Student: The target is the bacterial transcriptional regulator MntR: MGELSSKLEDYLEAILVVQREKKVARVKDLAEILMVRPPTVNSAIKKLERLGLVEHQNYGYISLTPKGEEIARCVYERHKTLLDFLVRVLEVDPKKALAQACGMEHSINEFTRNRIQALSEFFACKPEILKLWRQFCDERKEENNSCGGGEP

The starting minibinder is: MSNNEGLSPSDKRLVKNIEDTIKEVKQELKDNKDGKMSRKMFRRLFRLKHILKDIVKEIRADN

Backbone model:
């Protein structure tokens, strides 16, 4: 999983996302989303095919193998975990959360990411506790409005 | 019309903020038809859009 280049991981994630949006993934769709030319996409797809992670289908469609889908879902969930925590639990402005999630992902290890994910799941399972947490945060904000509290 | 029935007031505000951000990101991606945005930023915004849509779905489904 950590053996695949980040560029190839981006392709796997892109195939997953395009399939969710458009039902099928074509080289043209991937080129547009990744902002690369079709020959670059074809080269990456050939590498992924050799690794057993994607397959060419009829009519130029590209599909994930079961192993490719497993990796693609892992990559997507890795990015989603930090954004979800920042937005839903910490109530950070979604647009500001992107840069913060990117910085955190670079800086934290797998254990920390897993614990963040677990905390988000805990709040999802216990919405009354999430409500109490948010209420606590609102009360702190009123007490500390001049003590260097940042905007979300 | 978005279905916000049964959401707490805080979840309604959160969904509104997320949906407004999705609209802004969609417009930024659309406005980049000349390809002047960096590849890195375009990929990040595209990813952000899809993740935010999933978060909204989860908020509504948890209700």
């Amino acid at each position: 999983m950590g053996e695949l280049s980040s560029k190839l991981e981006d392709y796997l994630e892109a195939i997953l996302v395009v399939q969710r949006e458009k039902k099928v993934a074509r080289v043209k769709d991937l080129a547009e989303i990744l902002m690369v030319r079709p020959p670059t996409v074809n080269s990456a797809i050939k590498k992924l095919e050799r690794l057993g992670l994607v397959e060419h289908q009829n009519y130029g469609y590209i599909s994930l193998t079961p192993k490719g889908e497993e990796i693609a879902r892992c990559v997507y969930e890795r990015h989603k975990t930090l954004l979800d925590f920042l937005v839903r639990v910490l109530e950070v402005d979604p647009k500001k959360a992107l840069a913060q999630a990117c910085g955190m992902e670079h800086s934290i290890n797998e254990f920390t990411r897993n614990r963040i994910q677990a905390l988000s799941e805990f709040f999802a399972c216990k919405p009354e506790i999430l409500k109490l947490w948010r209420q606590f945060c609102d009360e702190r904000k009123e007490e500390n409005n001049s003590c260097g509290g940042g905007e979300p | 019309m978005s279905n916000n029935e049964g959401l707490s007031p805080s979840d309604k505000r959160l969904v509104k903020n997320i949906e407004d951000t999705i609209k802004e990101v969609k417009q930024e991606l659309k406005d980049n038809k000349d390809g002047k945005m960096s590849r890195k930023m375009f990929r990040r915004l595209f990813r952000l859009k899809h993740i935010l849509k999933d978060i909204v779905k989860e908020i509504r489904a948890d209700n």

Tutor: Every structure and outcome here is a computed prediction, with no lab measurement behind it.

Student: Is the mutant with T21V, G35L and H50W predicted to bind worse than the starting sequence?

Tutor: Yes, far worse. In the binder's second helix, Trp50 keeps histidine's contacts with the target's Val17 and Tyr76 but loses the hydrogen bond to Glu21. Val21, in the first helix, meets the target's Pro94 and Lys95 as threonine does, and Leu35, in a loop, just grazes its Met35. The lost bond may matter, but no swap is isolated.

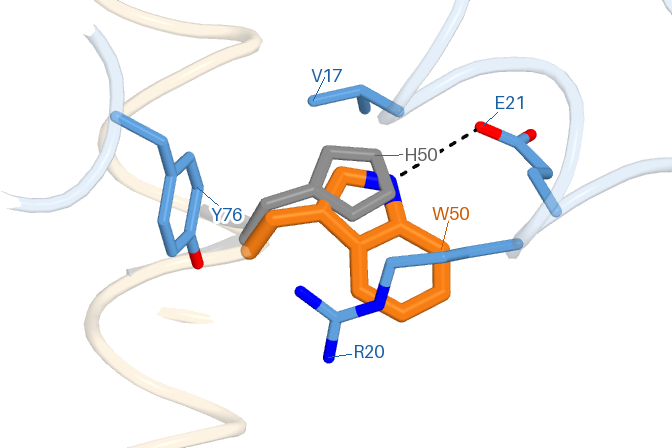
H50W near the target's Val17, Arg20, Glu21 and Tyr76, with the old side chain gray, the new one orange and target residues blue. The close-ups each come from a single predicted structure, whose polar contacts are dashed; only those that persist from model to model count as bonds in the text.

Student: Summarise the predicted binding consequence of R43A.

Tutor: Essentially unaltered binding. Arg43, in the second helix, forms a salt bridge with the target's Asp10 and rests on Leu34; alanine only brushes that region. The bridge seems dispensable, perhaps because the binder's Arg47 also pairs with Asp10.

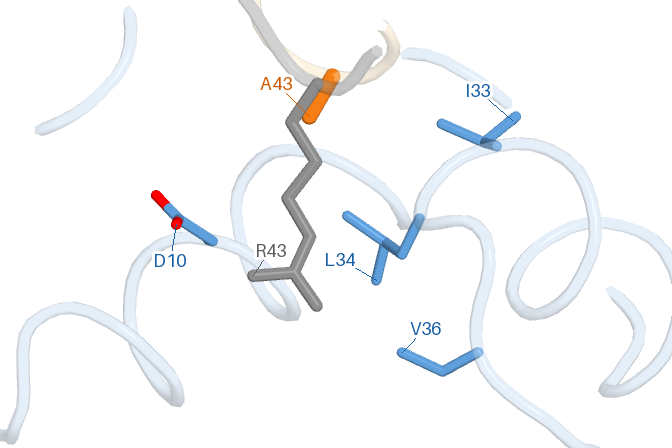
R43A near the target's Asp10, Ile33 and Leu34.

Student: Is E24Y expected to impair binding?

Tutor: Yes, it is impaired. Glu24, in the first helix, pairs with the target's Lys95. Tyrosine lies against that lysine but offers no negative charge, which probably explains the loss.

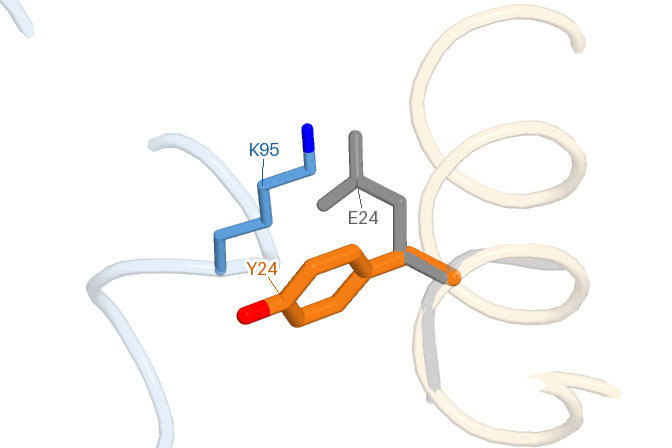
E24Y beside the target's Lys95.

Student: Is F42N predicted to bind worse than the parent sequence?

Tutor: No, better, so it becomes the parent sequence. Phe42, early in the second helix, sits against the target's Ile33 and Met35. Asparagine keeps the Met35 contact and hydrogen-bonds to the backbone of Ile33. A small amide that satisfies the backbone apparently suits this spot better than a greasy ring.

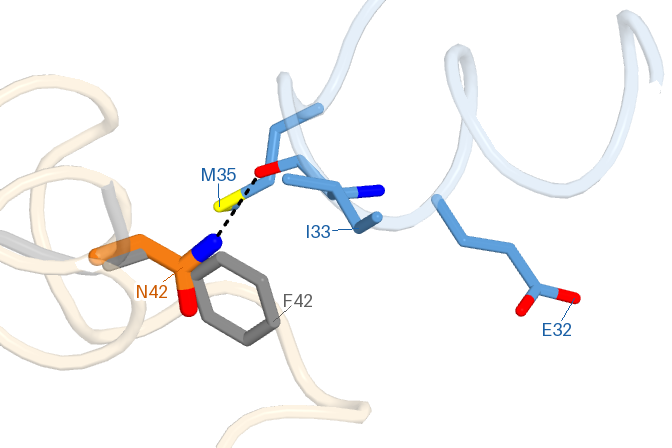
F42N near the target's Glu32, Ile33 and Met35.

Student: What is the predicted consequence of E28K, L45V and E58I together?

Tutor: Greatly reduced binding. Reversing the charge at binder position 28 breaks a salt bridge to the target's Lys95. Ile58, in the second helix, touches the target's Arg88 but gives up glutamate's bridges to Lys80 and Arg88. Position 45 hardly reaches the target either way. Losing acids that face basic residues is a plausible cause, though the blame cannot be divided.

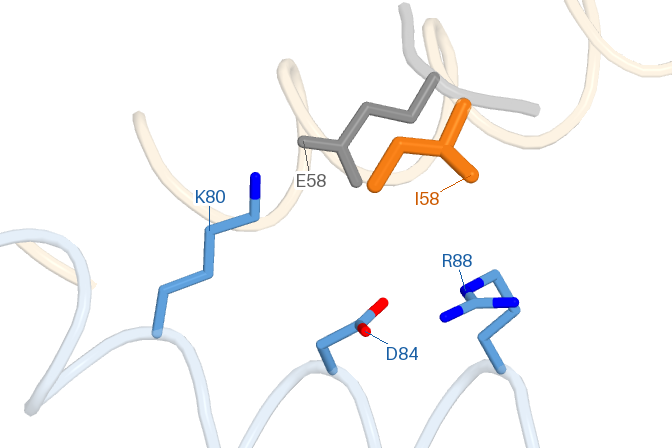
E58I near the target's Lys80, Asp84 and Arg88.

Student: Does N17S impair predicted binding?

Tutor: No, it is left intact. Asparagine and serine at this first-helix position both merely skim the target's Pro94, so little is at stake.

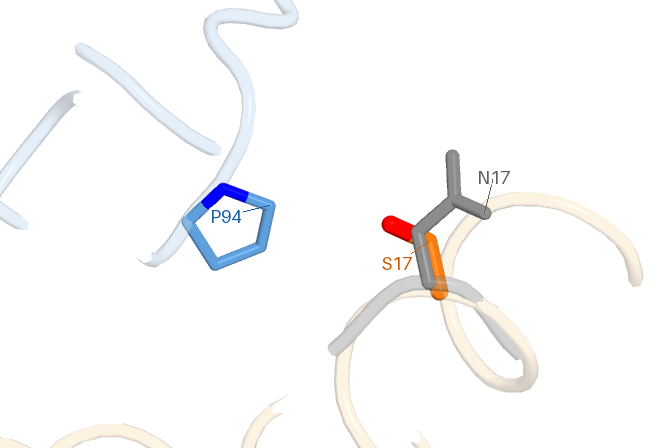
N17S beside the target's Pro94.

Student: Is the mutant with D11W, T21W and R47W expected to be worse than the parent sequence?

Tutor: Yes, far worse, and its placement is too uncertain to read new contacts. In the parent sequence, Asp11 pairs with the target's Arg134, and Thr21 rests on Pro94 and Lys95. Arg47 bridges to the target's Asp10 and Glu13 and hydrogen-bonds to His79. Tryptophans remove the charges and add bulk, and either could be responsible.

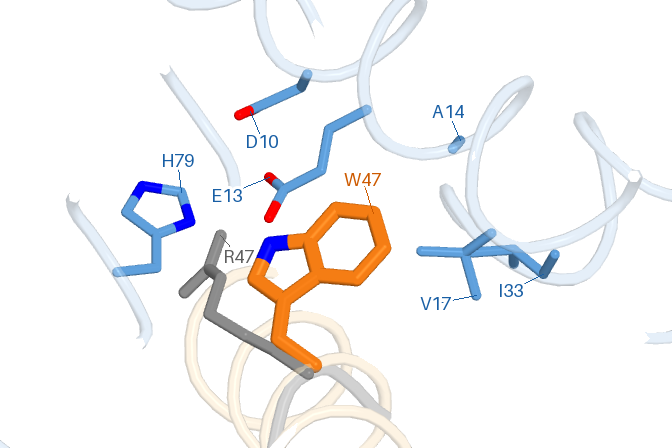
R47W near the target's Asp10, Glu13 and His79.

Student: Summarise the prediction for S10N, S38W and I55Q.

Tutor: Greatly reduced binding, again without a reliable bound structure. The binder's Ser10 originally hydrogen-bonds to the target's Arg134, Ser38 in the loop grazes Met35, and Ile55 lies against Asp84. A bulkier loop or a more polar second helix might disturb the fit, but the contacts cannot settle it.

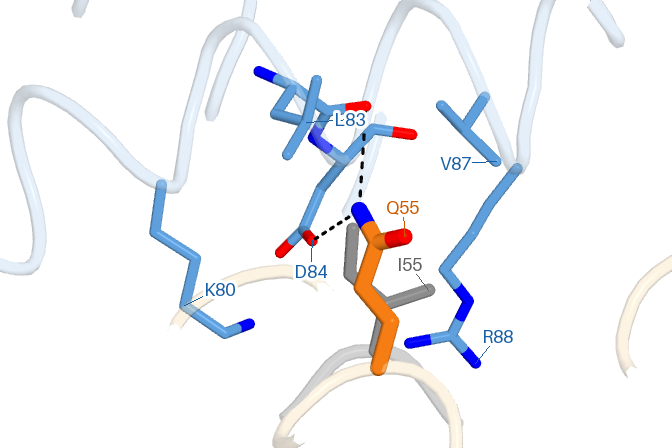
I55Q near the target's Leu83, Asp84, Val87 and Arg88.

Student: Is F46Y predicted to impair binding?

Tutor: No, it stays about the same. Either ring, projecting from the second helix, covers the target's Val17 and Ile33. The tyrosine hydroxyl adds a hydrogen bond to the target's Glu21 without evident benefit, so the shared ring probably does the work.

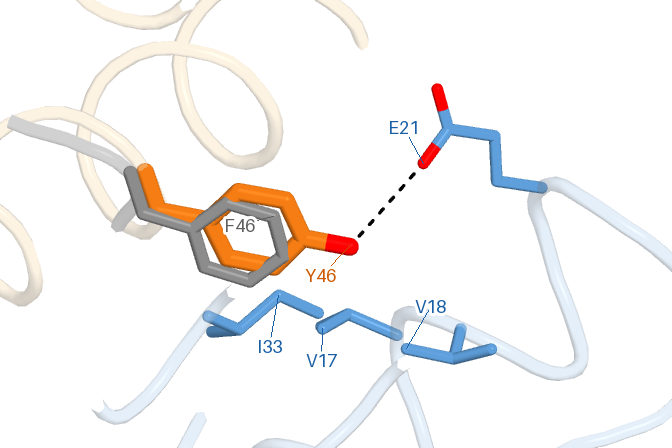
F46Y near the target's Val17, Glu21 and Ile33.

Student: Is R39P worse than the parent sequence in the predictions?

Tutor: No, it is equivalent. Arg39 hydrogen-bonds to the backbone of the target's Met35, whereas proline nestles against that residue. Position 39 starts the second helix, where proline is usually tolerated.

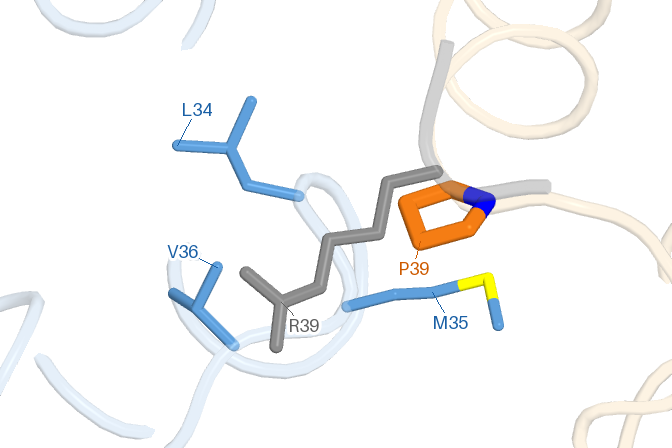
R39P near the target's Leu34, Met35 and Val36.

Student: What is the expected binding consequence of L48Y?

Tutor: Little change. Like leucine, tyrosine at this second-helix position contacts the target's Leu83 and Leu98, and it adds a hydrogen bond to the backbone of Cys102. Neighbouring contacts shift, and the binder's Ser10 loses its bond to the target's Arg134, so gains and losses may cancel.

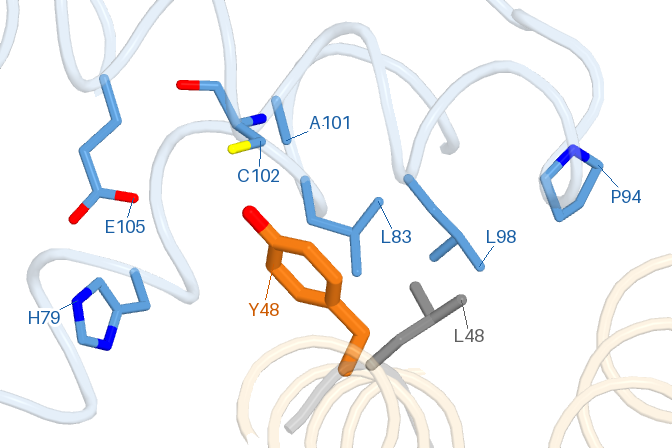
L48Y near the target's Leu83, Leu98 and Cys102.

Student: Does R43A impair predicted binding now that the binder carries Asn42?

Tutor: No, it remains intact. Alanine again gives up the bridge to the target's Asp10 and most of the Leu34 contact, so the arginine looks optional in both backgrounds.

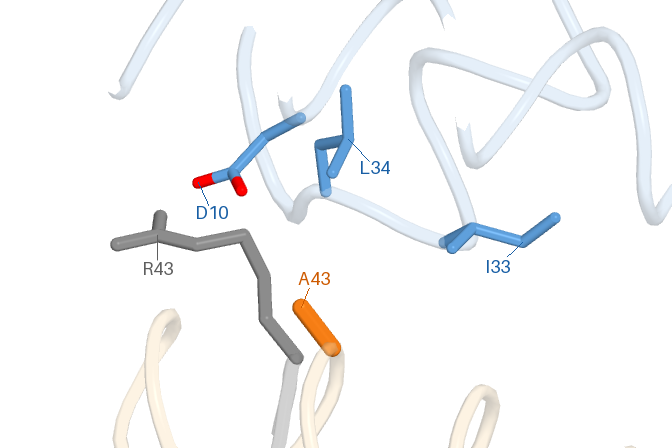
R43A beside the target's Asp10, Ile33 and Leu34.

Student: Is D62E predicted to be worse than the parent sequence?

Tutor: No, it is comparable. At the end of the second helix, either acid pairs with the target's Arg88. The longer glutamate also reaches the target's Ala124, to no apparent advantage.

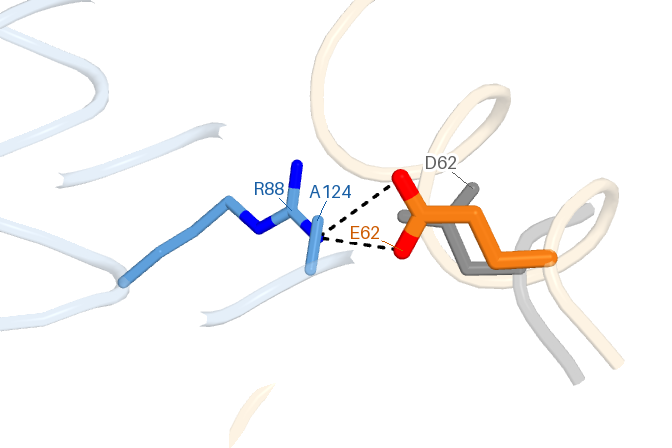
D62E near the target's Arg88 and Ala124.

Student: Summarise the predicted effect of D54Y.

Tutor: Reduced binding. Asp54, in the second helix, forms a salt bridge with the target's Arg20 and a hydrogen bond with Tyr76. Tyrosine abandons both and leans on the target's Lys80, while the binder's His50 loses its backbone hydrogen bond with Tyr76. A short acid seems to hold this polar network together.

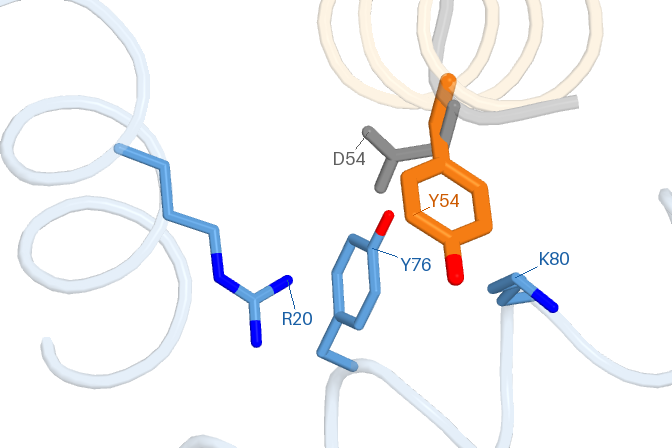
D54Y near the target's Arg20, Tyr76 and Lys80.

Student: Are S2P, P9A and N42F together expected to impair binding?

Tutor: Yes, it is impaired. Binder positions 2 and 9 have no lasting target contact before or after. Phe42 trades the hydrogen bond to the target's Ile33 backbone for ring packing. That is the likely cause, since the opposite swap helps by itself.

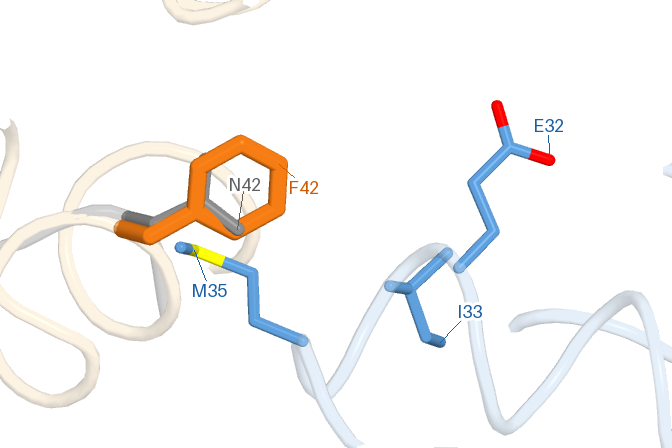
N42F near the target's Glu32, Ile33 and Met35.

Student: Is the mutant with R39M, R44W and I51W predicted to be worse than the parent sequence?

Tutor: Yes, far worse. Met39 touches the target's Met35 without arginine's backbone bond, a loss that proline tolerates. Trp44 extends from the target's Leu98 and Cys102 to Ala101 and Glu105. Trp51 meets the same target residues as isoleucine: Tyr76, His79, Lys80 and Leu83. The contacts do not explain the drop, though crowding by the large rings is possible.

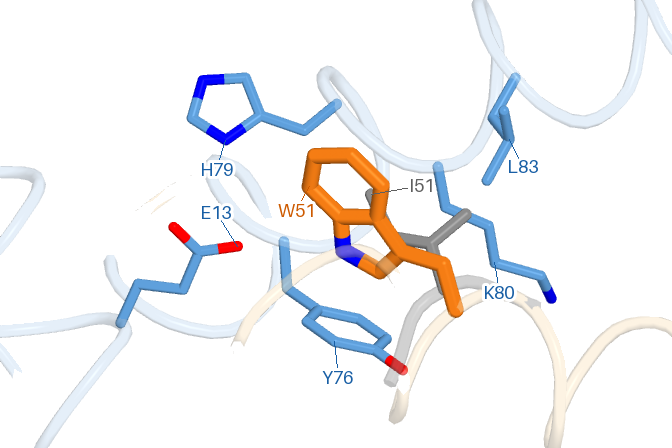
I51W near the target's Tyr76, His79, Lys80 and Leu83.

Student: What binding consequence is predicted for S10Q?

Tutor: Essentially none. Near the start of the first helix, glutamine rests against the target's Arg134 in place of serine's hydrogen bond, which suggests that bond contributes little.

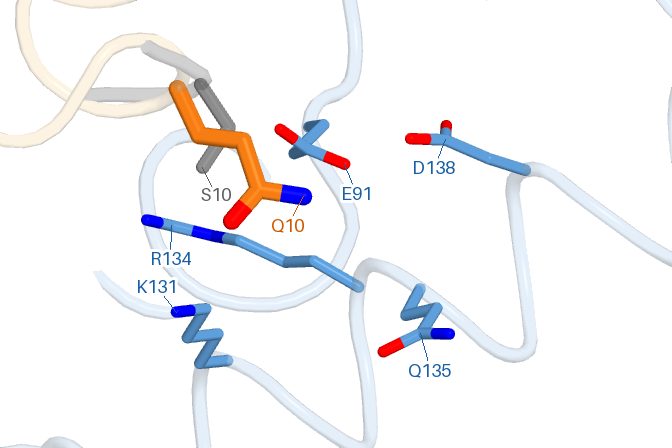
S10Q near the target's Lys131, Arg134 and Gln135.

Student: Does I18W impair binding in the predictions?

Tutor: No, it is left intact. Tryptophan keeps isoleucine's contact with the target's Val87 and extends to Arg88, which the binder's Leu14 no longer touches. This first-helix site appears to have room for bulk without rewarding it.

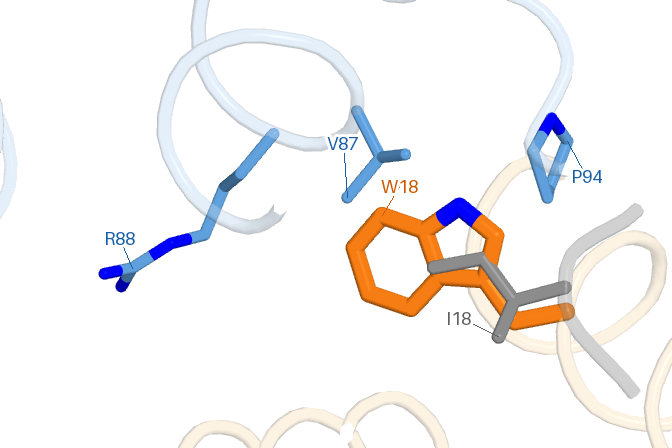
I18W near the target's Val87, Arg88 and Pro94.

Student: Is the mutant with N17S, R39P and L48Q predicted to be worse than the parent sequence?

Tutor: No, it is better, and it becomes the parent sequence. Ser17 now settles against the target's Pro94, and Pro39 against Met35. Gln48 keeps leucine's contacts with the target's Leu83 and Leu98 and hydrogen-bonds to the Leu98 backbone. The binder's Glu28 loses its bridge to the target's Lys95, but Glu24 retains its own. N17S and R39P are each neutral alone, which points toward L48Q, but without that swap in isolation the credit belongs to the combination.

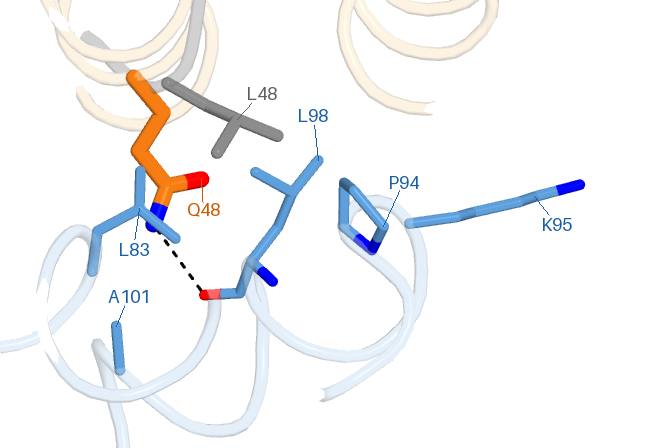
L48Q near the target's Leu83, Pro94 and Leu98.

Student: Which design is best overall?

Tutor: The one carrying F42N, N17S, R39P and L48Q, which has a confidently modelled interface and is predicted to bind far better than the start: MSNNEGLSPSDKRLVKSIEDTIKEVKQELKDNKDGKMSPKMNRRLFRQKHILKDIVKEIRADN

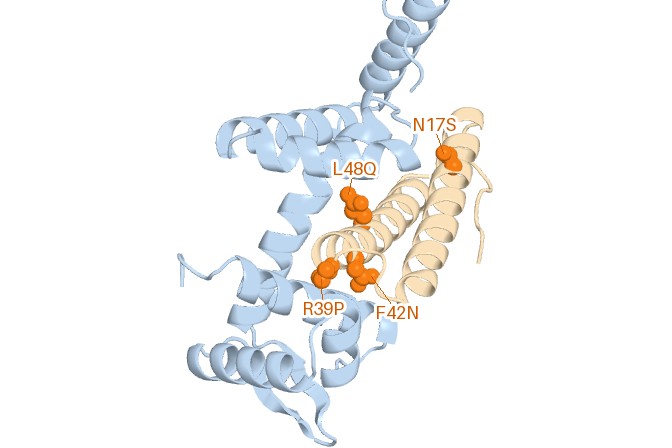
The final complex, with the target pale blue, the binder pale orange and the changed side chains as orange spheres.

Student: What does this target want from a binder?

Tutor: The predictions favor a second helix that combines nonpolar packing with well-placed polar groups. The clearest preferences are binder Asn42 bonding to the target's Ile33 backbone, Asp54 facing Arg20 and Tyr76, and, on the first helix, Glu24 facing Lys95. Either phenylalanine or tyrosine serves at binder position 46, and Gln48 is favored alongside Ser17 and Pro39.

The binder's Arg47, His50, Ile51, Ile55 and Glu58 also look worth keeping, although that evidence comes only from combined swaps. Binder positions 10, 17, 18, 39, 43 and 62 tolerate the single swaps tried. The predictions argue against replacing paired acids with aromatic rings or introducing several bulky residues at once, and extra contact alone is no promise of a better design.